Editing a nanobody against 1,4-alpha-glucan branching enzyme

An arginine on one strand of the target, 1,4-alpha-glucan branching enzyme, meets a run of side chains from the starting nanobody's CDR2 loop. The surrounding site mixes hydrophobic and charged residues. None of these binders has been made or assayed, and all structures and outcomes are computed.

Target sequence: MSDARTTTDHDEIRRWAEARGGHPAAVKATHKGGDAGILRIDFDDGEPDPGLERISWEDFFRKFDETAIAFLHQDKTADGKTSRFFKFVRREEG

Starting binder sequence: EVQLVESGGGLVQAGGSLRLSCVASGIIDDSTLMAWYRQPPGNERDWVATIFYDSTYYADSVKGRFTVSRDNAKNTLYLQMNSLEPEDTATYYCWDYDYRIWGQGTLVTVSS

In silico complex, binder last:
Amino acid sequence: MSDARTTTDHDEIRRWAEARGGHPAAVKATHKGGDAGILRIDFDDGEPDPGLERISWEDFFRKFDETAIAFLHQDKTADGKTSRFFKFVRREEG
Amino acid sequence: EVQLVESGGGLVQAGGSLRLSCVASGIIDDSTLMAWYRQPPGNERDWVATIFYDSTYYADSVKGRFTVSRDNAKNTLYLQMNSLEPEDTATYYCWDYDYRIWGQGTLVTVSS
């Protein structure tokens, strides 16, 4: 994976997602009460992940900040095309 | 390319236990978001359990009976199923959110 970057900046994450047709989402069964649950980005043009539901960016970033995670994203593939690869990672002590 | 292969299903009496395995052909680690789903006969796939780092999440119907875990050195996700009930009868599927792939499933049949 070449050119992946990790960030906690809300604007960077939102811009990355929206540029790719991505929407804030959560794993539906973990999204209960005021807890957004497990966060994902759901893209318009792909086959949907199972069990996602879309949420607001406000709810997304509230949970993101609470959980001490970061957003790892690739902007371009090795051949220069727009990438949709992302994952969440935890900051480890050490 | 990652592939997932489930195993461990079978026929078991109500009240019994089974342990399912899902072996990934590629590397998995703590940051890999993975889940178990199940599809009862004639129904849609339902979420069962999810693991992310040391956090585990369960559907209400399985809490206290099922435990999800993984062994990253073996690239394997597990589902320990205890106190099985006939309504747990389903094909159980492993799902990897990072690579967006399913395994082929393993059938669990719980008889009264």

Numbering is sequential along each chain, with no antibody scheme. Each design is built on and compared with the best so far, called the working design.

Leu33 to Gln, in CDR1, is predicted to strengthen binding to the target. The leucine rests against target Ile38 and Arg40, whereas the glutamine only grazes Ile38 and Phe88. A polar side chain may suit the neighborhood of the arginine, but the lighter contacts do not explain the gain. This becomes the working design.

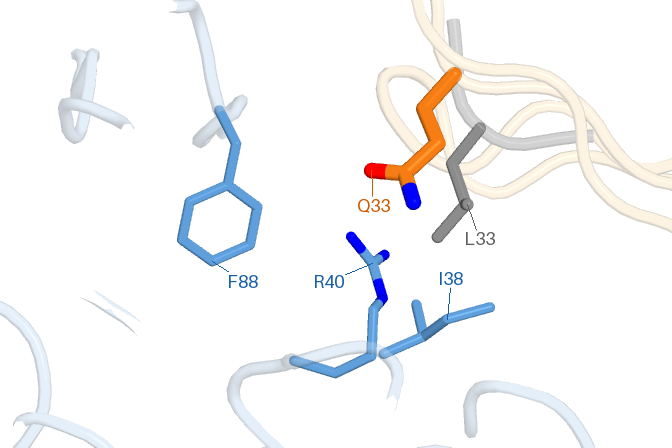
Leu33 to Gln near target Ile38, Arg40 and Phe88, with the old side chain gray, the new one orange and target residues blue. Throughout, dashed lines are the polar contacts of just the one model drawn; the text follows the consensus of the predictions, so the two can differ.

With Thr50 to Ser and Tyr57 to Glu in CDR2, the binder is predicted to bind more readily. Ser50 touches target Ile38 more lightly than the threonine does. Glu57 brushes target Thr30 and Ile38, replacing a tyrosine that has no persistent contact in the working design. These small differences single out neither edit, and both are carried forward.

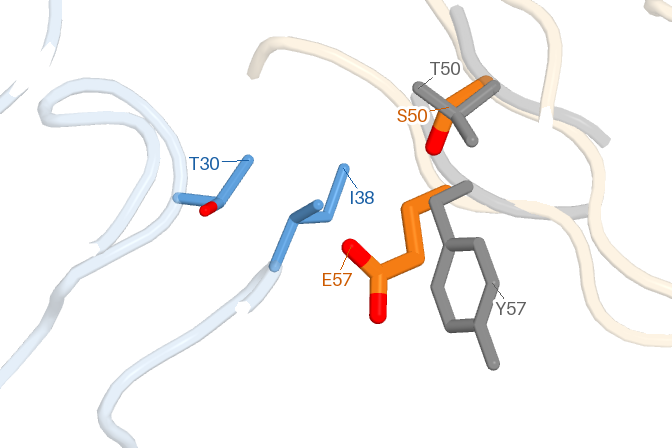
Thr50 to Ser and Tyr57 to Glu beside target Thr30 and Ile38.

Predicted binding under Tyr53 to Phe and Asp54 to Asn, both in CDR2, is severely impaired. Phe53 still lies against target Val89 and Arg90, but lacks the hydroxyl and loses the hydrogen bond to the Arg90 backbone. Neutral Asn54 gives up the salt bridge to the same arginine. Binder Phe52 also leaves Val89, and a new salt bridge from binder Asp29 to target Lys87 does not compensate. The loosened hold on Arg90 is the likely cause, and both edits are dropped.

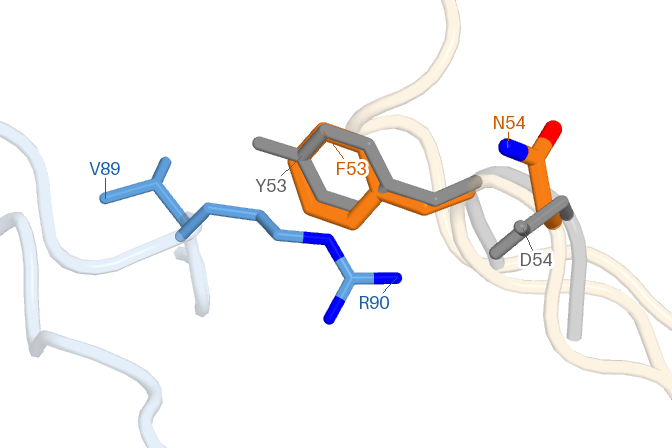
Tyr53 to Phe and Asp54 to Asn beside target Val89 and Arg90.

Asp54 to Phe, together with Arg100 to Glu in CDR3, greatly weakens predicted binding, and the complex cannot be modelled reliably. Phenylalanine cannot replace the salt bridge to target Arg90. Binder Arg100 sits near the like charge of target Arg40 but pairs with target Asp49, which a glutamate would repel. Either edit could be responsible, and neither is kept.

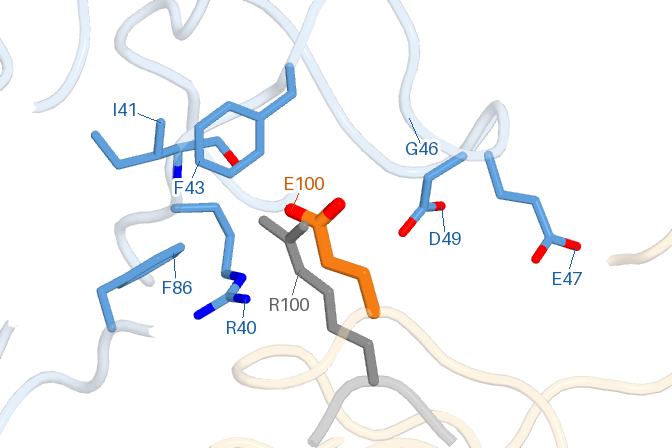
Arg100 to Glu among target residues including Arg40, Glu47 and Asp49.

With Ser31 to Arg in CDR1 and Trp95 to Lys in CDR3, the binder is expected to bind far less readily. The serine hydrogen-bonds to target Lys87. The arginine makes a backbone hydrogen bond there and pairs with target Glu93, but brings positive charge close to the lysine. Lys95 trades the tryptophan's packing against target Asp49 and Pro50 for a salt bridge to Asp49. Binder Arg100 loses its own bridge to Asp49, and binder Tyr37 leaves Pro50. The new ion pairs apparently cannot offset these costs, and the design is set aside.

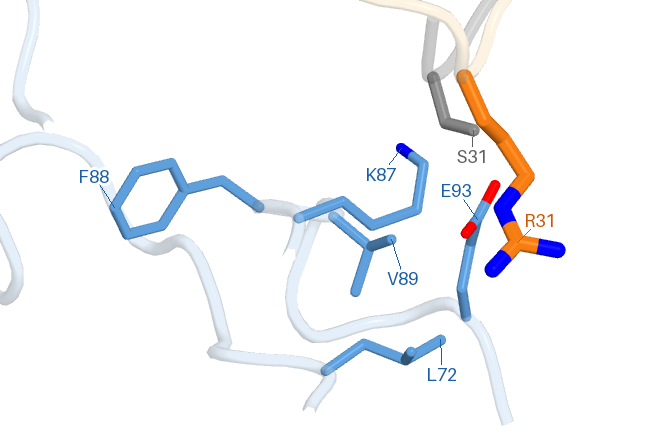
Ser31 to Arg near target Lys87 and Glu93.

Computed binding under Asp98 to Glu, in CDR3, is impaired. Both acids lie against target Lys87 and form a salt bridge with it. The longer glutamate also reaches target Phe85, while binder Tyr99 loses contact with that ring. The shorter side chain may simply fit the loop better, and Asp98 stays.

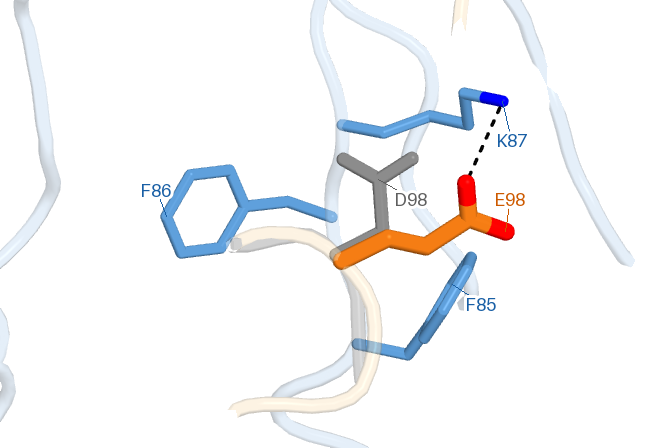
Asp98 to Glu beside target Phe85, Phe86 and Lys87.

Thr32 to Ser in CDR1, with Tyr99 to Leu in CDR3, leaves predicted binding essentially unchanged. Either residue at 32 only skims target Lys87. Leu99 gives up the tyrosine's contact with target Phe85, while binder Tyr97 gains one with Ile38 and binder Ser31 gains a backbone hydrogen bond to Lys87. The Phe85 contact seems dispensable, but the edits are not adopted.

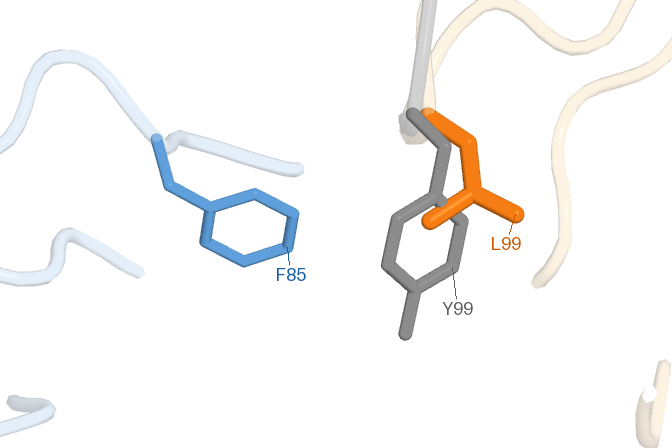
Tyr99 to Leu beside target Phe85.

With Tyr53 to Arg and Tyr99 to Leu, the binder is predicted to bind much less readily, and no dependable arrangement emerges. Since Leu99 is tolerated in the previous design, suspicion falls on Arg53, which replaces the ring lying against target Val89 and Arg90 with a charge that Arg90 would repel. Both edits are discarded.

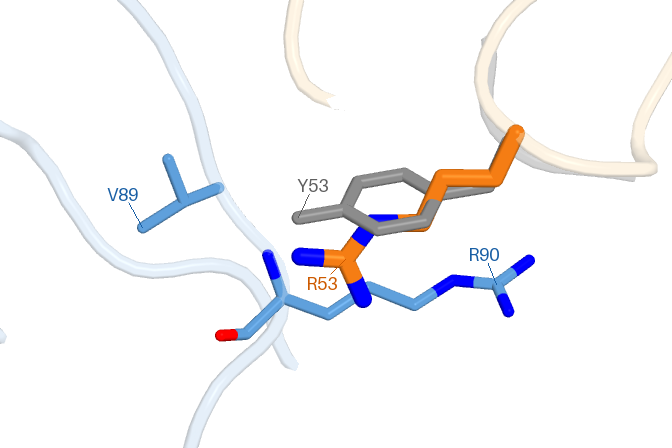
Tyr53 to Arg, laid onto the earlier design's pose, beside target Val89 and Arg90.

Predicted binding under Tyr97 to Phe, in CDR3, is preserved. The ring still covers target Val27 and Arg40 and now reaches Ile38, and the backbone hydrogen bond to Arg40 remains. Binder Asp98 also picks up target Phe85. The hydroxyl appears unnecessary, but with no clear gain the working design stands.

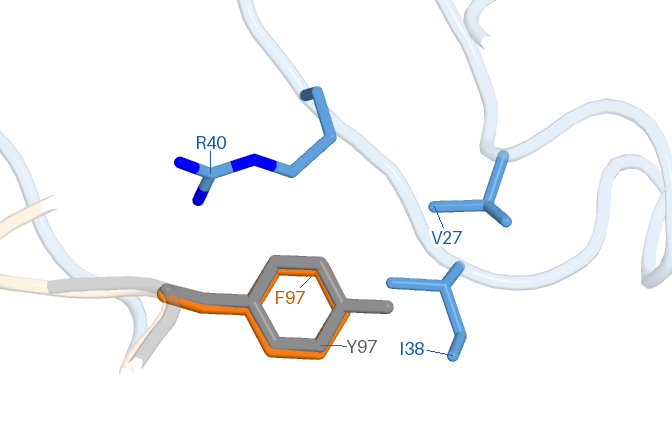
Tyr97 to Phe beside target Val27, Ile38 and Arg40.

Tyr53 to Glu sharply weakens predicted binding and leaves the binder's placement uncertain. An acid could in principle pair with target Arg90, but this edit alone removes the ring that lies along Val89 and Arg90 and the hydroxyl suited to bonding with the backbone. Opposite charge seems a poor substitute, and the tyrosine stays.

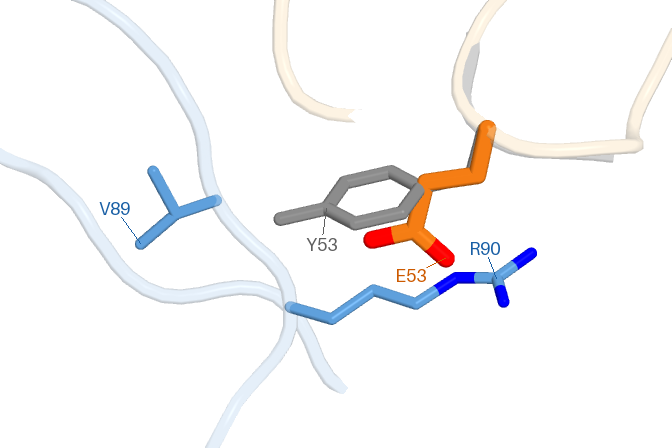
Tyr53 to Glu, laid onto the earlier design's pose, beside target Val89 and Arg90.

With Tyr53 to Asp and Tyr97 to Glu, the binder is expected to bind far less readily, and the modelled complex is unreliable. Acids replace the rings that rest on target Arg90 and Arg40, probably leaving the neighboring Val89 and Val27 poorly covered. The two effects cannot be separated, and neither edit is retained.

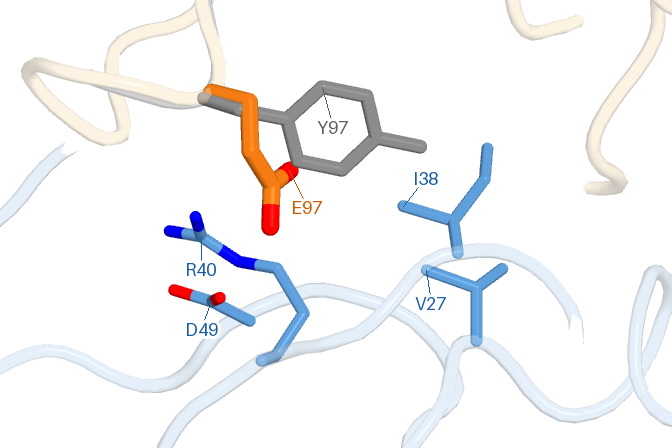
Tyr97 to Glu, laid onto the earlier design's pose, near target Val27, Ile38, Arg40 and Asp49.

Computed binding under Tyr97 to Phe and Tyr99 to Arg is improved. Phe97 again adds target Ile38 to its contacts with Val27 and Arg40. Arg99 gives up target Phe85 and finds no lasting partner. Because Phe97 alone makes little difference, the gain probably comes from Arg99 or the combination, though the contacts do not show how. Both edits enter the working design.

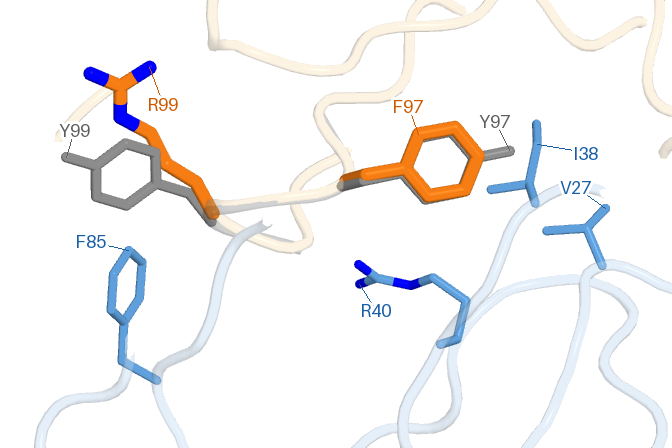
Tyr97 to Phe and Tyr99 to Arg near target Val27, Ile38, Arg40 and Phe85.

Trp95 to Arg with Asp98 to Val is predicted to weaken binding. Like the earlier lysine, Arg95 pairs with target Asp49 but leaves Pro50, while binder Tyr37 loses Pro50 and binder Arg100 loses Asp49. Val98 touches target Phe85 and Lys87 but cannot form a salt bridge, and binder Phe97 slips off Ile38. Both edits plausibly contribute, and both are dropped.

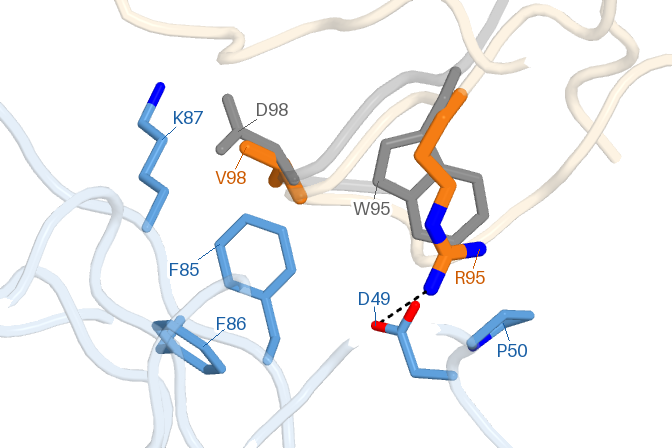
Trp95 to Arg and Asp98 to Val near target Asp49, Pro50, Phe85 and Lys87.

With Phe97 to Asp, the binder is predicted to bind much less readily. The aspartate forms a salt bridge with target Arg40 but loses Val27, Ile38 and the backbone hydrogen bond. Binder Trp95 and Tyr37 also come away from target Pro50, suggesting that the ring helps seat the neighboring interface. Phe97 is retained.

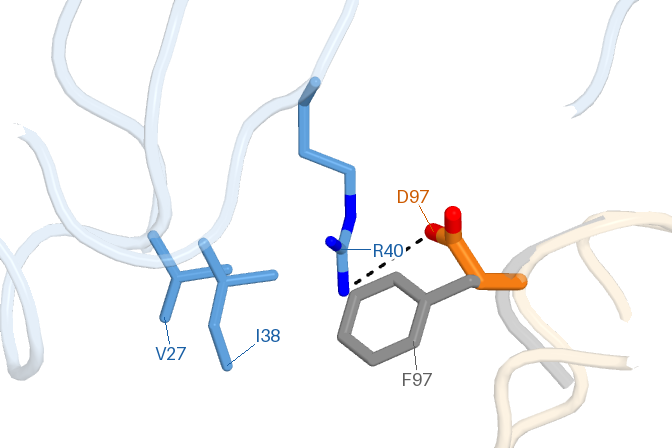
Phe97 to Asp beside target Val27, Ile38 and Arg40.

Predicted binding under Phe52 to Tyr in CDR2 and Phe97 to Arg is badly impaired, with no trustworthy model of the complex. Binder Phe52 sits against hydrophobic target Ile69, Phe88 and Val89, where a hydroxyl may be hard to accommodate. Arg97 would put positive charge against target Arg40. Either could explain the result, and the working design is unchanged.

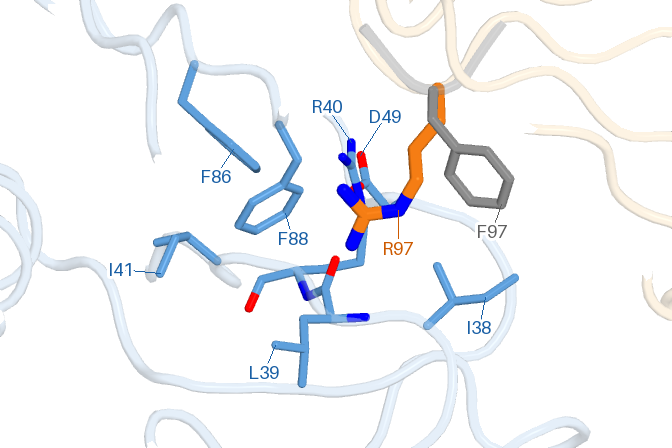
Phe97 to Arg, laid onto the earlier design's pose, among target residues including Ile38, Arg40 and Phe88.

Glu57 to Gly with Arg100 to Lys leaves computed binding about the same. Glycine loses the faint contacts with target Thr30 and Ile38, while lysine keeps both the salt bridge to target Asp49 and the proximity to Arg40. Position 57 seems permissive, and either base appears to serve at 100. The edits are not carried forward.

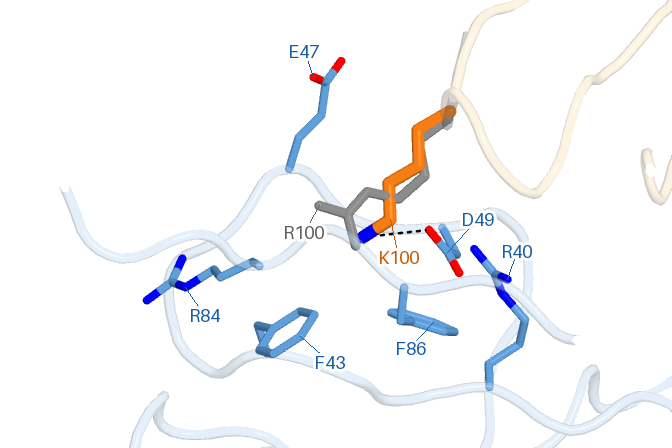
Arg100 to Lys among target residues including Arg40 and Asp49.

With Ser31 to Gln, the binder is expected to bind far less readily, and its position on the target is unresolved. The serine's hydrogen bond to target Lys87 may depend on a short side chain, which would also fit the earlier result with arginine. Ser31 stays.

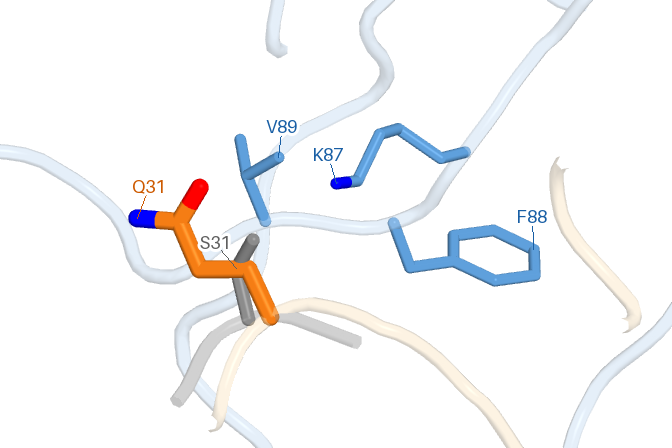
Ser31 to Gln beside target Lys87, Phe88 and Val89.

Predicted binding under Gln33 to Ala is strongly impaired. Alanine loses only glancing contacts with target Ile38 and Phe88, too little to explain so large a drop. Glutamine may fill space or support the binder's loops, and it is retained.

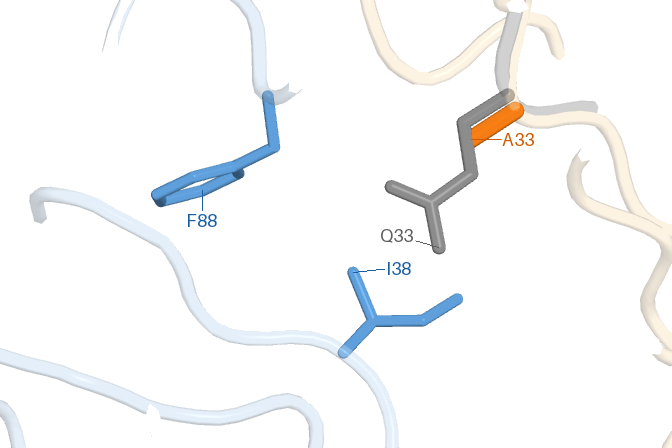
Gln33 to Ala beside target Ile38 and Phe88.

The best design overall carries Leu33 to Gln, Thr50 to Ser, Tyr57 to Glu, Tyr97 to Phe and Tyr99 to Arg. Its interface is modelled with confidence, and its predicted binding is far better than that of the start.

Final binder sequence: EVQLVESGGGLVQAGGSLRLSCVASGIIDDSTQMAWYRQPPGNERDWVASIFYDSTEYADSVKGRFTVSRDNAKNTLYLQMNSLEPEDTATYYCWDFDRRIWGQGTLVTVSS

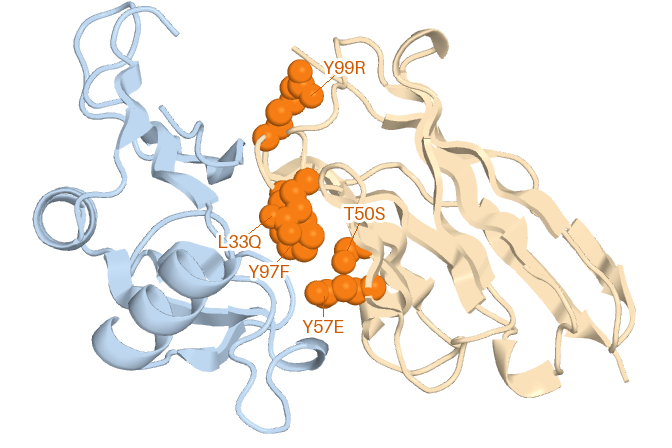
The whole final complex, with the target pale blue, the binder pale orange and side chains that differ from the start as orange spheres.

Against this target, the predictions favor aromatic rings over its arginines and their hydrophobic neighbors: binder Tyr53 on Val89 and Arg90, and Phe or Tyr at 97 on Val27 and Arg40. They also favor a short, polar Ser31 and Asp98 beside target Lys87, and glutamine at 33. Evidence from paired edits supports keeping binder Phe52 against target Phe88, Trp95 against Pro50, an acid at 54 for Arg90 and a base at 100 for Asp49. Binder framework contacts, including Trp47 with target Ala29 and Thr30 and Asp60 with Lys32, persist but are not probed. Positions 32, 57 and 99 appear more forgiving. The predictions argue against lengthening residues 31 or 98, shrinking 33 to alanine, or replacing the rings at 53, 95 and 97 with charged side chains, even where a new salt bridge forms.